Scientist: What is the target, and where does the binder sit?

Colleague: It is a Streptomyces protein of peptidase inhibitor family I36. The site combines a tyrosine-rich strand with a neighbouring loop that carries a tryptophan. Every structure and binding outcome we discuss is computed rather than measured.

Scientist: The target sequence is: MKLKRKLASMALAGGLALTGLAATAPSAAADTPCPSGKLCLYKSTLYRELTFTTTSTAICYDLDRFGMGSWTNGVNSYRNNLPVKATMYLNTSTDWQDPDGYIYMYTINSGSFSSDTNYWKPEQHDLVVCTGSTKPWDKPPAW

The starting minibinder, 63 residues long, is: QTEEELLEERRLTDEFLRLLKRFQKKFGDIPYDLIEDYGKRFARADSKERKEILKEIKEFLKQ

Predicted starting complex, target first:
């Protein structure tokens, strides 16, 4: 069962995030706070270079329009203080309405954070973040 | 980093994009945990490991 091995890794990652908070505190001098009720996306690891925030819970953004695209180092750390998840996509199409042009990358669960996203960084394509259950092809990306 | 190494890195990355797109089209949203894991593994991998990741995804696509 090739898929079972991969599914098990997600459950372990979730438990680790909560435990990591209790065991280590980041230096206050090393990061920029994420205000309550916001999603915060950072260009650098360790919550540095806060570049994108939103309070919206049901909208998609083209991150290249905010200077946070795949060819500008992308998202390297995050904090999600929204009450909903955020989902990261890569847009490989010129037609924002075409679902087949989007590649799912990862989900940022509500209340989660990562000091190092450590995800591969594709070139030449826009990063799109969607809050809640919104899909990139449901509405034109906001800016 | 040599020109040959840069071209190989680009080729492997382009293949990864193509395979992920086919994978998601075939299986929909069900394997999102697996896709997240592939993305993290690919980021950490050298060229040899990246080729093994691509081979693994190709085998899943045959099923």
């Amino acid at each position: 069962m090739k898929l079972k091995r991969k599914l098990a890794s997600m459950a372990l990652a979730g438990g680790l995030a909560l435990t990591g908070l209790a065991a280590t505190a980041p230096s206050a001098a090393a990061d920029t706070p994420c205000p309550s009720g916001k999603l915060c996306l950072y260009k650098s690891t360790l919550y540095r270079e806060l570049t994108f925030t939103t309070t919206s819970t049901a909208i998609c953004y083209d991150l290249d329009r905010f200077g946070m695209g795949s060819w500008t180092n992308g998202v390297n750390s995050y904090r999600n203080n929204l009450p909903v998840k955020a989902t990261m996509y890569l847009n490989t199409s010129t037609d924002w309405q075409d679902p087949d042009g989007y590649i799912y990358m990862y989900t940022i669960n509500s209340g989660s954070f990562s000091s190092d996203t450590n995800y591969w960084k594709p070139e030449q394509h826009d990063l799109v973040v969607c809050t809640g259950s919104t899909k990139p092809w449901d509405k034109p990306p906001a800016w | 980093q040599t020109e040959e190494e840069l071209l190989e890195e680009r080729r492997l990355t382009d293949e990864f994009l193509r395979l992920l797109k086919r994978f998601q089209k075939k299986f929909g949203d069900i394997p999102y945990d697996l896709i997240e894991d592939y993305g993290k593994r690919f980021a950490r991998a050298d060229s040899k490991e990246r080729k093994e990741i691509l081979k693994e995804i190709k085998e899943f696509l045959k099923q």

How do they meet?

Colleague: On binder helix 1, T13, F16 and L17 gather around target W120. Binder L20, K21 and Q24 lie against target I103, and binder K25 forms a salt bridge with target D100. On helix 2, Y32, I35 and E36 cover target Y104, while binder G39, F42 and A43 meet target W120.

Scientist: I'm tempted to drop K40R from the panel. Would that mean missing a better binder?

Colleague: Yes, it is predicted to bind better and becomes the current lead. The lysine on helix 2 only grazes target T117, N118 and Y119, whereas arginine rests against Y119. Its flat guanidinium group probably suits the aromatic ring. Binder L17 also picks up contact with target T92.

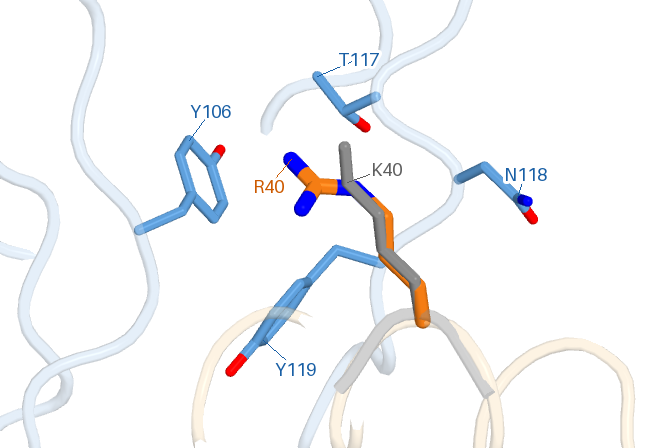
K40R near target T117, N118 and Y119, with the old side chain gray, the new one orange and target residues blue. In every panel, a dashed line is a polar contact in that particular model; the text counts only contacts that most of the models share.

Scientist: Is binding lost with I35V/E36D?

Colleague: Yes, predicted binding declines. Both helix 2 side chains get shorter. V35 still touches target Y104 and adds a backbone hydrogen bond to Y119. D36 keeps the hydrogen bond to target Y104 but loses the packing against it and the bond to the T107 backbone. Reduced reach may be responsible, though neither mutation is isolated.

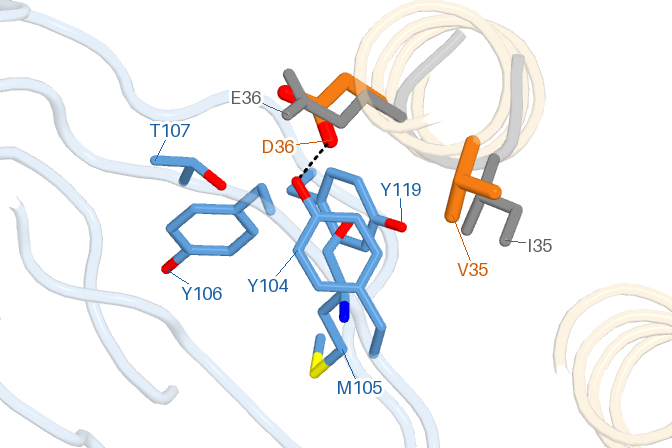
I35V/E36D beside target Y104, Y106, T107 and Y119.

Scientist: In the model, does A43L/R44I tighten or loosen the complex?

Colleague: It loosens the modelled complex greatly, leaving no reliable placement. In the current lead, A43 on helix 2 nestles against target Y119 and W120, while binder R44 hardly reaches target N118. Leucine may be too bulky for the alanine's space, but either mutation could contribute.

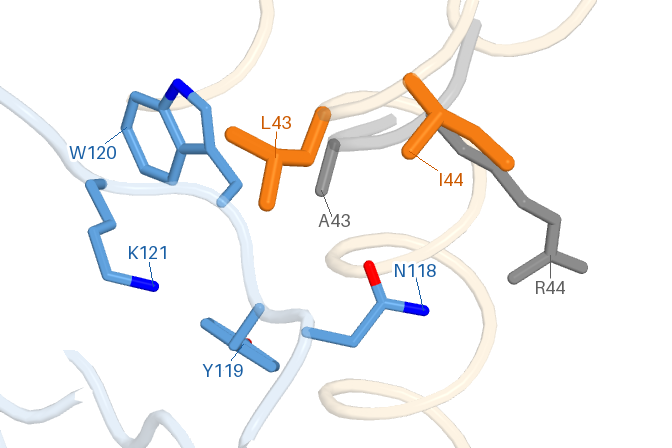
A43L/R44I laid onto the earlier pose, near target N118, Y119 and W120.

Scientist: Describe the change in predicted affinity resulting from Q24F/K25Y.

Colleague: Predicted affinity falls sharply, and the binder's position becomes uncertain. On helix 1, Q24 normally hydrogen bonds to the backbone of target Y102 and Y104, and K25 pairs with target D100. Phenylalanine cannot make those bonds and tyrosine has no positive charge, so the pair likely removes useful polar anchors.

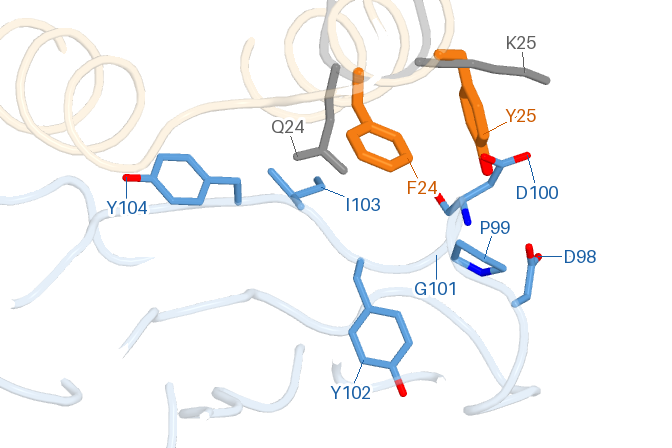
Q24F/K25Y laid onto the earlier pose, near target D100, Y102 and Y104.

Scientist: Does T13D/F16Q bring about stronger binding than the current lead's?

Colleague: No, predicted binding weakens, and the binder docks differently. Both helix 1 positions leave target W120: D13 forms a salt bridge with target K85, and Q16 hydrogen bonds to target Y104. Together, these polar side chains probably make a poorer surface for the tryptophan.

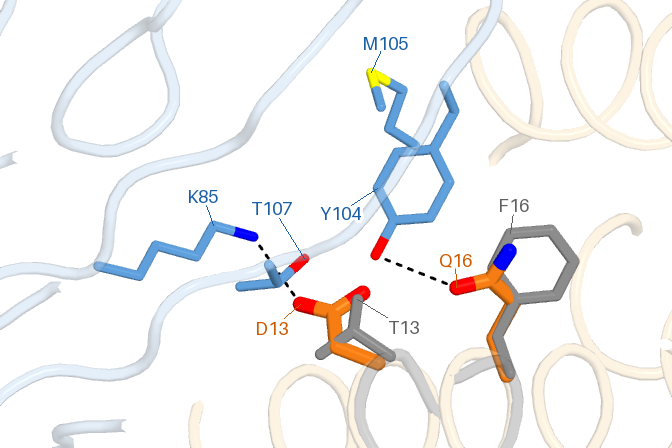
T13D/F16Q with the old binder laid onto the new pose, near target K85, Y104 and T107.

Scientist: Would I miss a better binder by leaving out F42L?

Colleague: No, drop it; predicted binding declines steeply. F42 on helix 2 lies against target W120, and with leucine no convincing complex emerges. Since leucine is also hydrophobic, the size or flat face of the ring seems to matter.

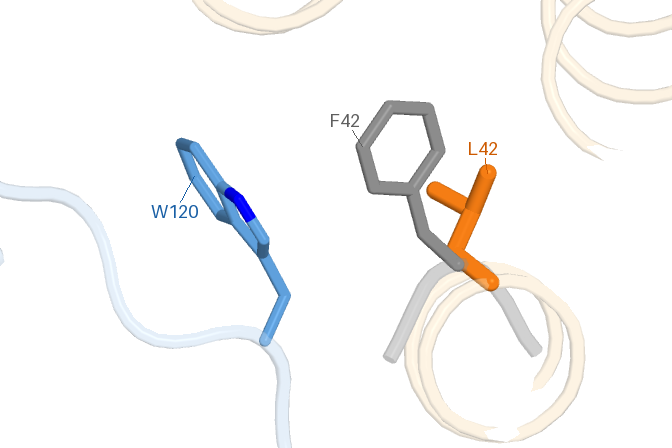
F42L laid onto the earlier pose, beside target W120.

Scientist: Is binding lost with K21H/P31A?

Colleague: No, the prediction is a gain, and this variant becomes the current lead. On helix 1, H21 stays against target I103 and trades lysine's hydrogen bond to T92 for one to the D100 backbone. Binder position 31, in a loop, has no lasting target contact either way. Binder L20 and E36 actually lose some contacts, so the interface doesn't fully explain the gain, and neither mutation can take sole credit.

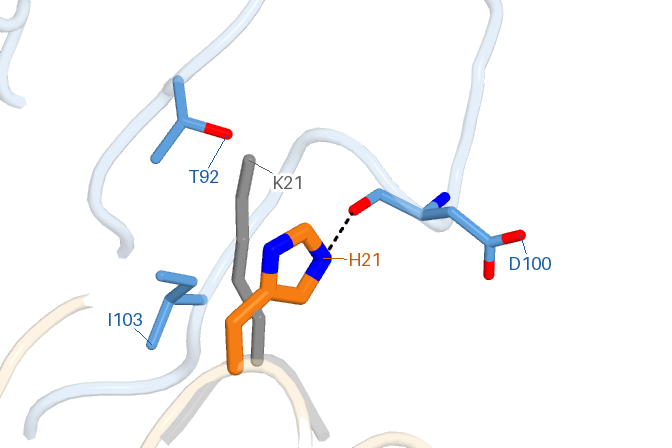
K21H among target T92, D100 and I103.

Scientist: Does G39A tighten or loosen the modelled complex?

Colleague: It loosens it. G39 on helix 2 shares a backbone-to-backbone hydrogen bond with target W120. Alanine loses that bond and touches target Y119 instead. Even a methyl group apparently prevents the close approach, and added packing by binder L20 and E36 doesn't compensate.

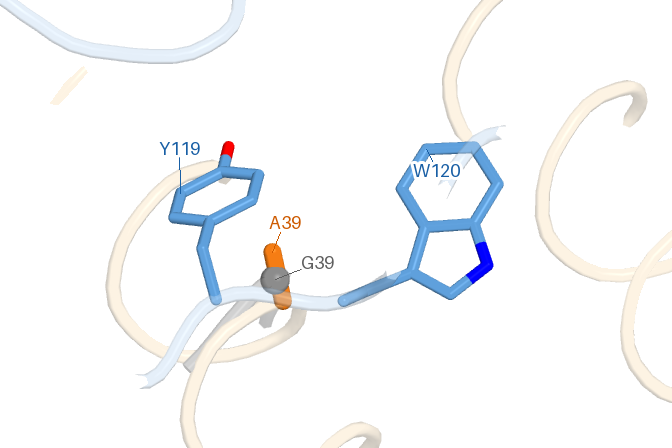
G39A beside target Y119 and W120.

Scientist: How does predicted affinity change with K25R/F42N?

Colleague: It falls a long way, and the binder shifts. R25 keeps the salt bridge to target D100, and N42 still touches target W120, but with a small polar amide in place of a ring. Given F42L, I suspect position 42, although an effect of K25R can't be excluded.

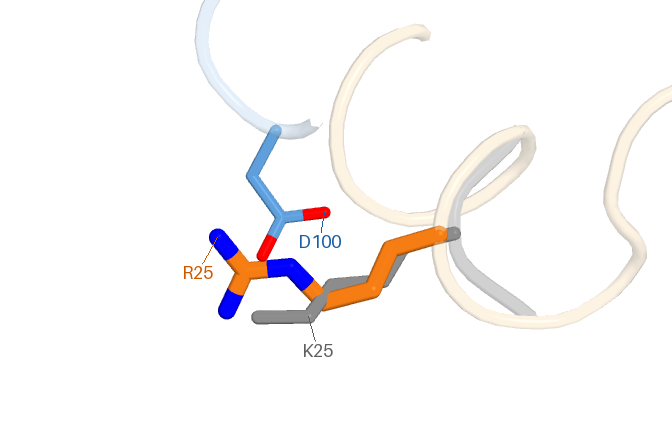
K25R beside target D100.

Scientist: Does E36K give stronger binding than the current lead?

Colleague: No, predicted binding is much weaker, with no dependable docking arrangement. E36 on helix 2 hydrogen bonds to target Y104 and leans on Y106. Lysine reverses the charge and cannot accept a hydrogen bond through its side chain, which plausibly spoils that fit.

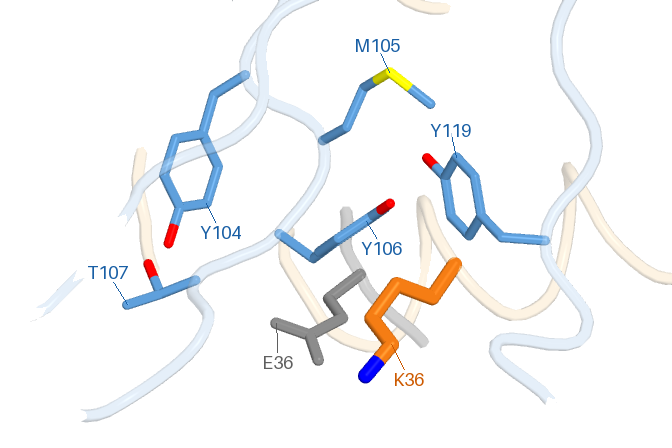
E36K near target Y104, Y106 and T107.

Scientist: Suppose I drop L17I. Would I miss a better binder?

Colleague: Yes, keep it; it is predicted to bind better and becomes the current lead. Leucine on helix 1 touches target I103 and W120, and isoleucine reaches L90 and Q124 as well. Branching nearer the backbone seems to fit this patch better. Binder D14 and H21 also gain hydrogen bonds to target Q124 and T92, respectively, and binder L20 regains target I103.

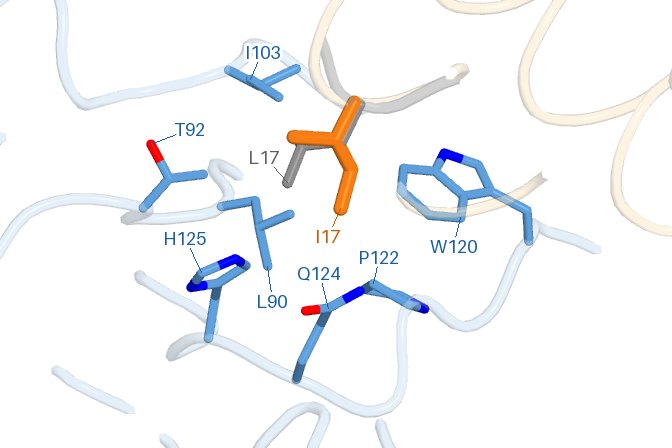
L17I with the old binder laid onto the new pose, near target L90, I103, W120 and Q124.

Scientist: Is binding lost with F16M/F60L?

Colleague: No, predicted binding is about the same, so the current lead stays. M16 takes over phenylalanine's contact with target W120, suggesting that a flexible hydrophobic chain can serve there. Position 60, on helix 3, makes no consistent target contact. Binder D14 and I17 both lose touch with target Q124 at no evident cost.

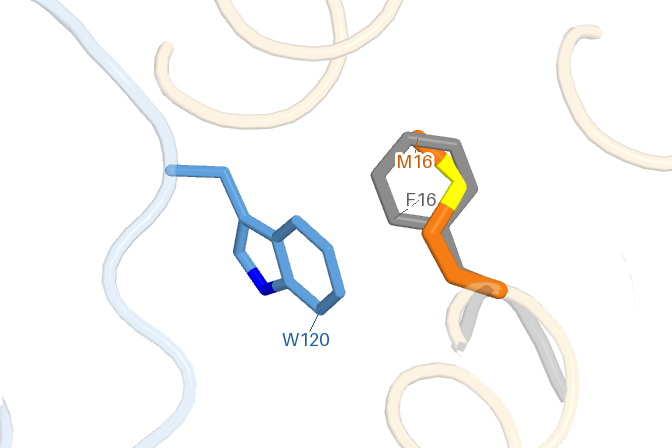
F16M beside target W120.

Scientist: In the model, does Q24E tighten or loosen the complex?

Colleague: It loosens the modelled complex. Glutamine bonds to the backbone of both target Y102 and Y104, while glutamate keeps only the Y104 bond. An amide can donate and accept hydrogen bonds, but a carboxylate only accepts, which likely explains the loss. Binder I17 and L20 also come away from target I103.

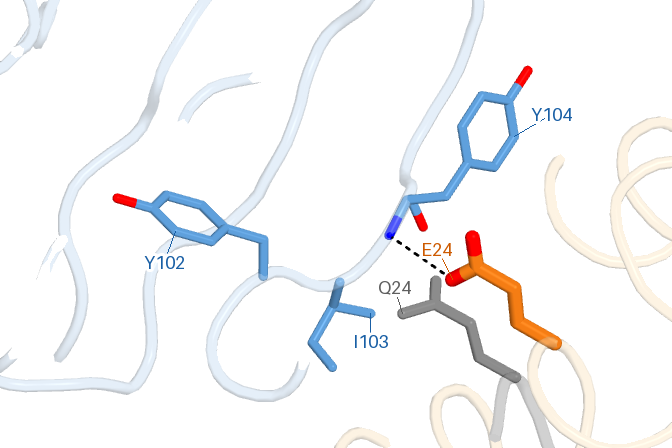
Q24E along target Y102, I103 and Y104.

Scientist: Describe what I17Q/F60E does to predicted affinity.

Colleague: It falls, and the binder adopts another pose. Q17 leaves the patch around target I103 and W120 for Y106 and Y119, probably because an amide suits that hydrophobic spot poorly. E60 makes no stable target contact, though a charge replacing phenylalanine could disturb the binder's own fold.

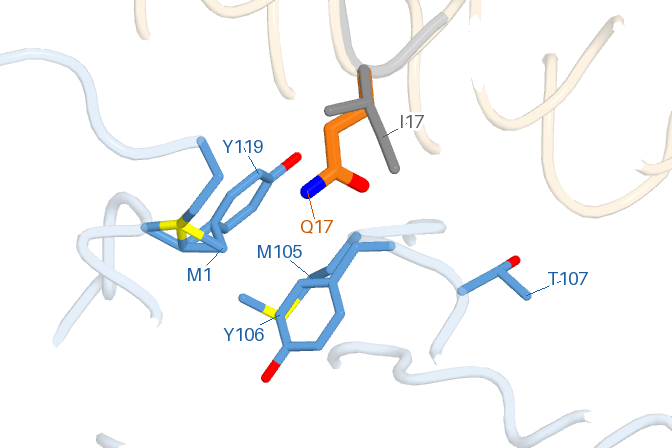
I17Q with the old binder laid onto the new pose, near target Y106 and Y119.

Scientist: Does Y32H bring about stronger binding than the current lead's?

Colleague: Yes, stronger binding is predicted, making this the current lead. Histidine on helix 2 lies against target Y104, as tyrosine does. The visible difference is at binder E36, which recovers its packing with target Y104 and its hydrogen bond to the T107 backbone. The smaller ring may let the helix settle more favorably.

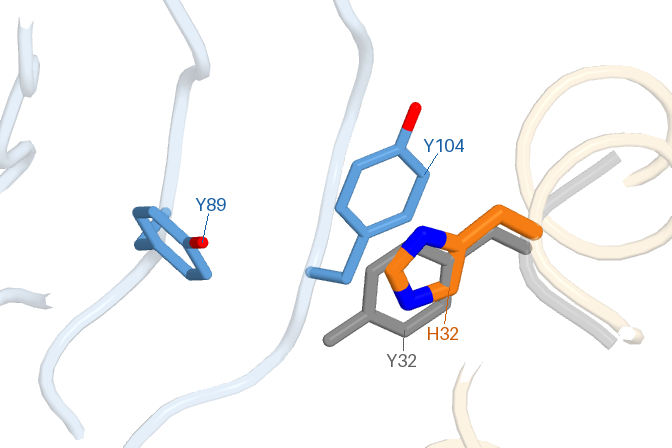
Y32H near target Y89 and Y104.

Scientist: I'm tempted to drop D14R. Would that cost me a better binder?

Colleague: No, drop it; predicted binding declines severely, and no trustworthy pose remains. D14 on helix 1 hydrogen bonds to target Q124. However, F16M/F60L loses that bond harmlessly, so arginine's bulk or reversed charge may be the greater problem.

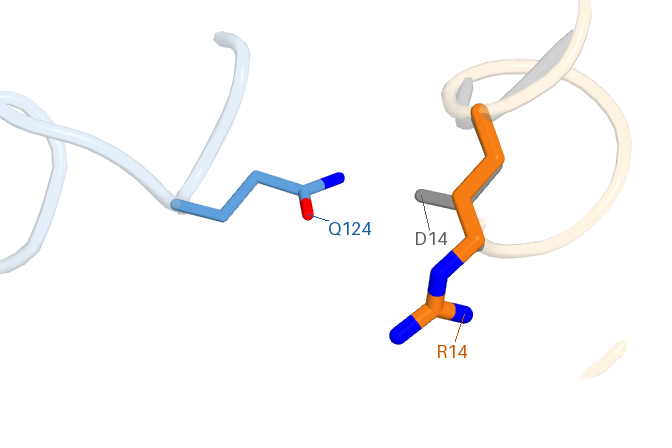
D14R laid onto the earlier pose, near target Q124.

Scientist: Is binding lost with H32M?

Colleague: Yes, predicted binding declines. Methionine still touches target Y104, so the contacts don't explain it. Histidine outperforms both tyrosine and methionine here, hinting that a compact polar ring fits best.

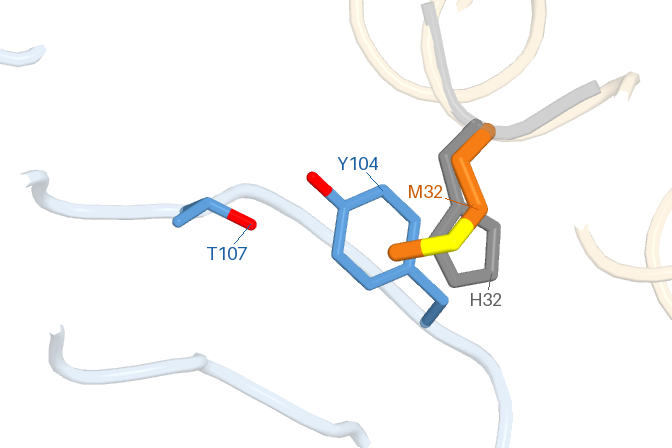
H32M near target Y104 and T107.

Scientist: Does I17Y tighten or loosen the modelled complex?

Colleague: It loosens it a great deal. Tyrosine keeps target I103 and W120 and reaches H125, but gives up L90 and Q124. Binder L20 also loses target I103, and binder H21 loses target T92. The large ring probably pushes this stretch of helix 1 out of place.

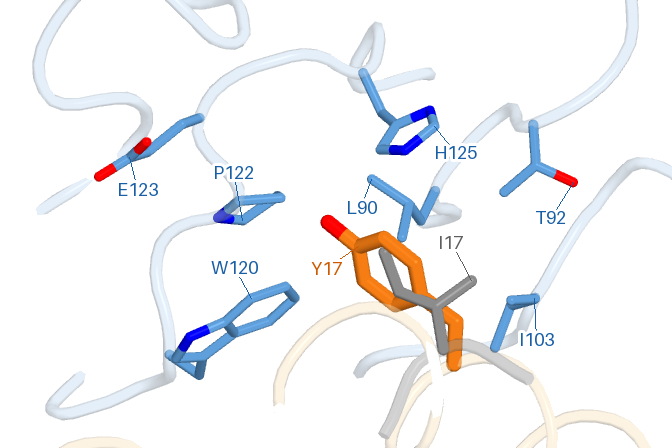
I17Y among target L90, I103, W120 and H125.

Scientist: What change in predicted affinity results from L20Y?

Colleague: It falls steeply. Leucine on helix 1 spans target I103 and W120. Tyrosine keeps I103 and hydrogen bonds to target Y119, but both it and binder F42 lose W120. The extra bulk seems to disrupt packing around the tryptophan, outweighing the new bond.

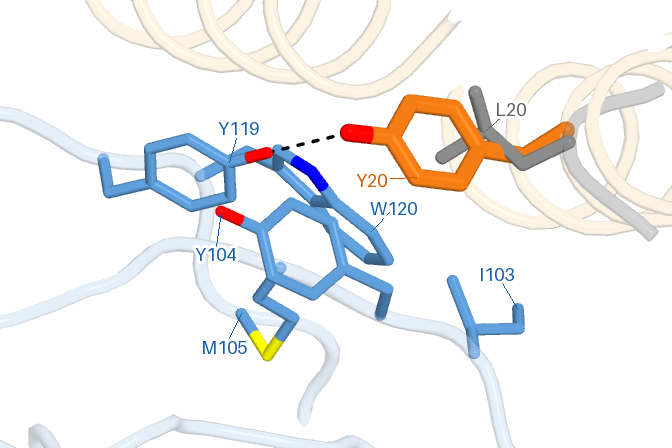
L20Y near target I103, Y119 and W120.

Scientist: Which design comes out best overall?

Colleague: The one carrying L17I/K21H/P31A/Y32H/K40R. It is predicted to bind far better than the starting design, with a confidently modelled interface. Its sequence is: QTEEELLEERRLTDEFIRLLHRFQKKFGDIAHDLIEDYGRRFARADSKERKEILKEIKEFLKQ

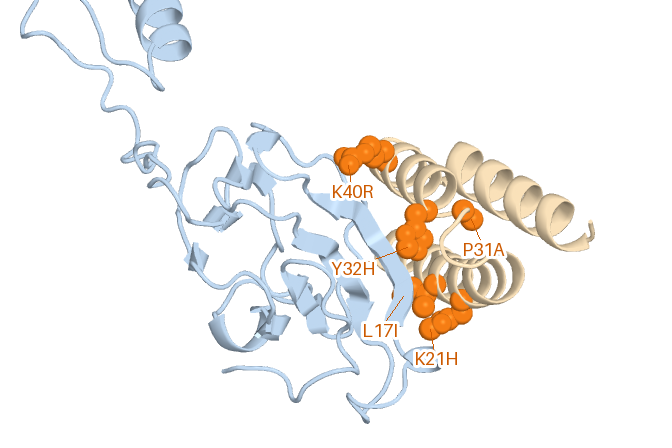
The whole final complex, with the target pale blue, the binder pale orange and side chains that differ from the start as orange spheres.

Scientist: So what does this target want from a binder?

Colleague: The predictions favor a closely fitted hydrophobic surface around target W120 and I103. On the binder, that means isoleucine at 17, leucine at 20, phenylalanine at 42, and phenylalanine or apparently methionine at 16. Beside target Y119 and W120, they favor glycine at 39 for the backbone hydrogen bond, arginine at 40 against the tyrosine, and probably a small residue at 43.

Along the target strand, they favor glutamine at binder position 24 to bond with the backbone, histidine at 32 against target Y104, and glutamate at 36 to reach target Y104, Y106 and T107. Binder H21 and K25 engage target D100, and binder I35 adds to the cover on target Y104, though those positions are only changed in pairs.

The predictions argue against large rings at binder positions 17 and 20, even a methyl group at 39, and losing the ring at 42. They also disfavor positive charge at 14 or 36, negative charge at 24 and, judging from paired mutations, polar replacements facing target W120.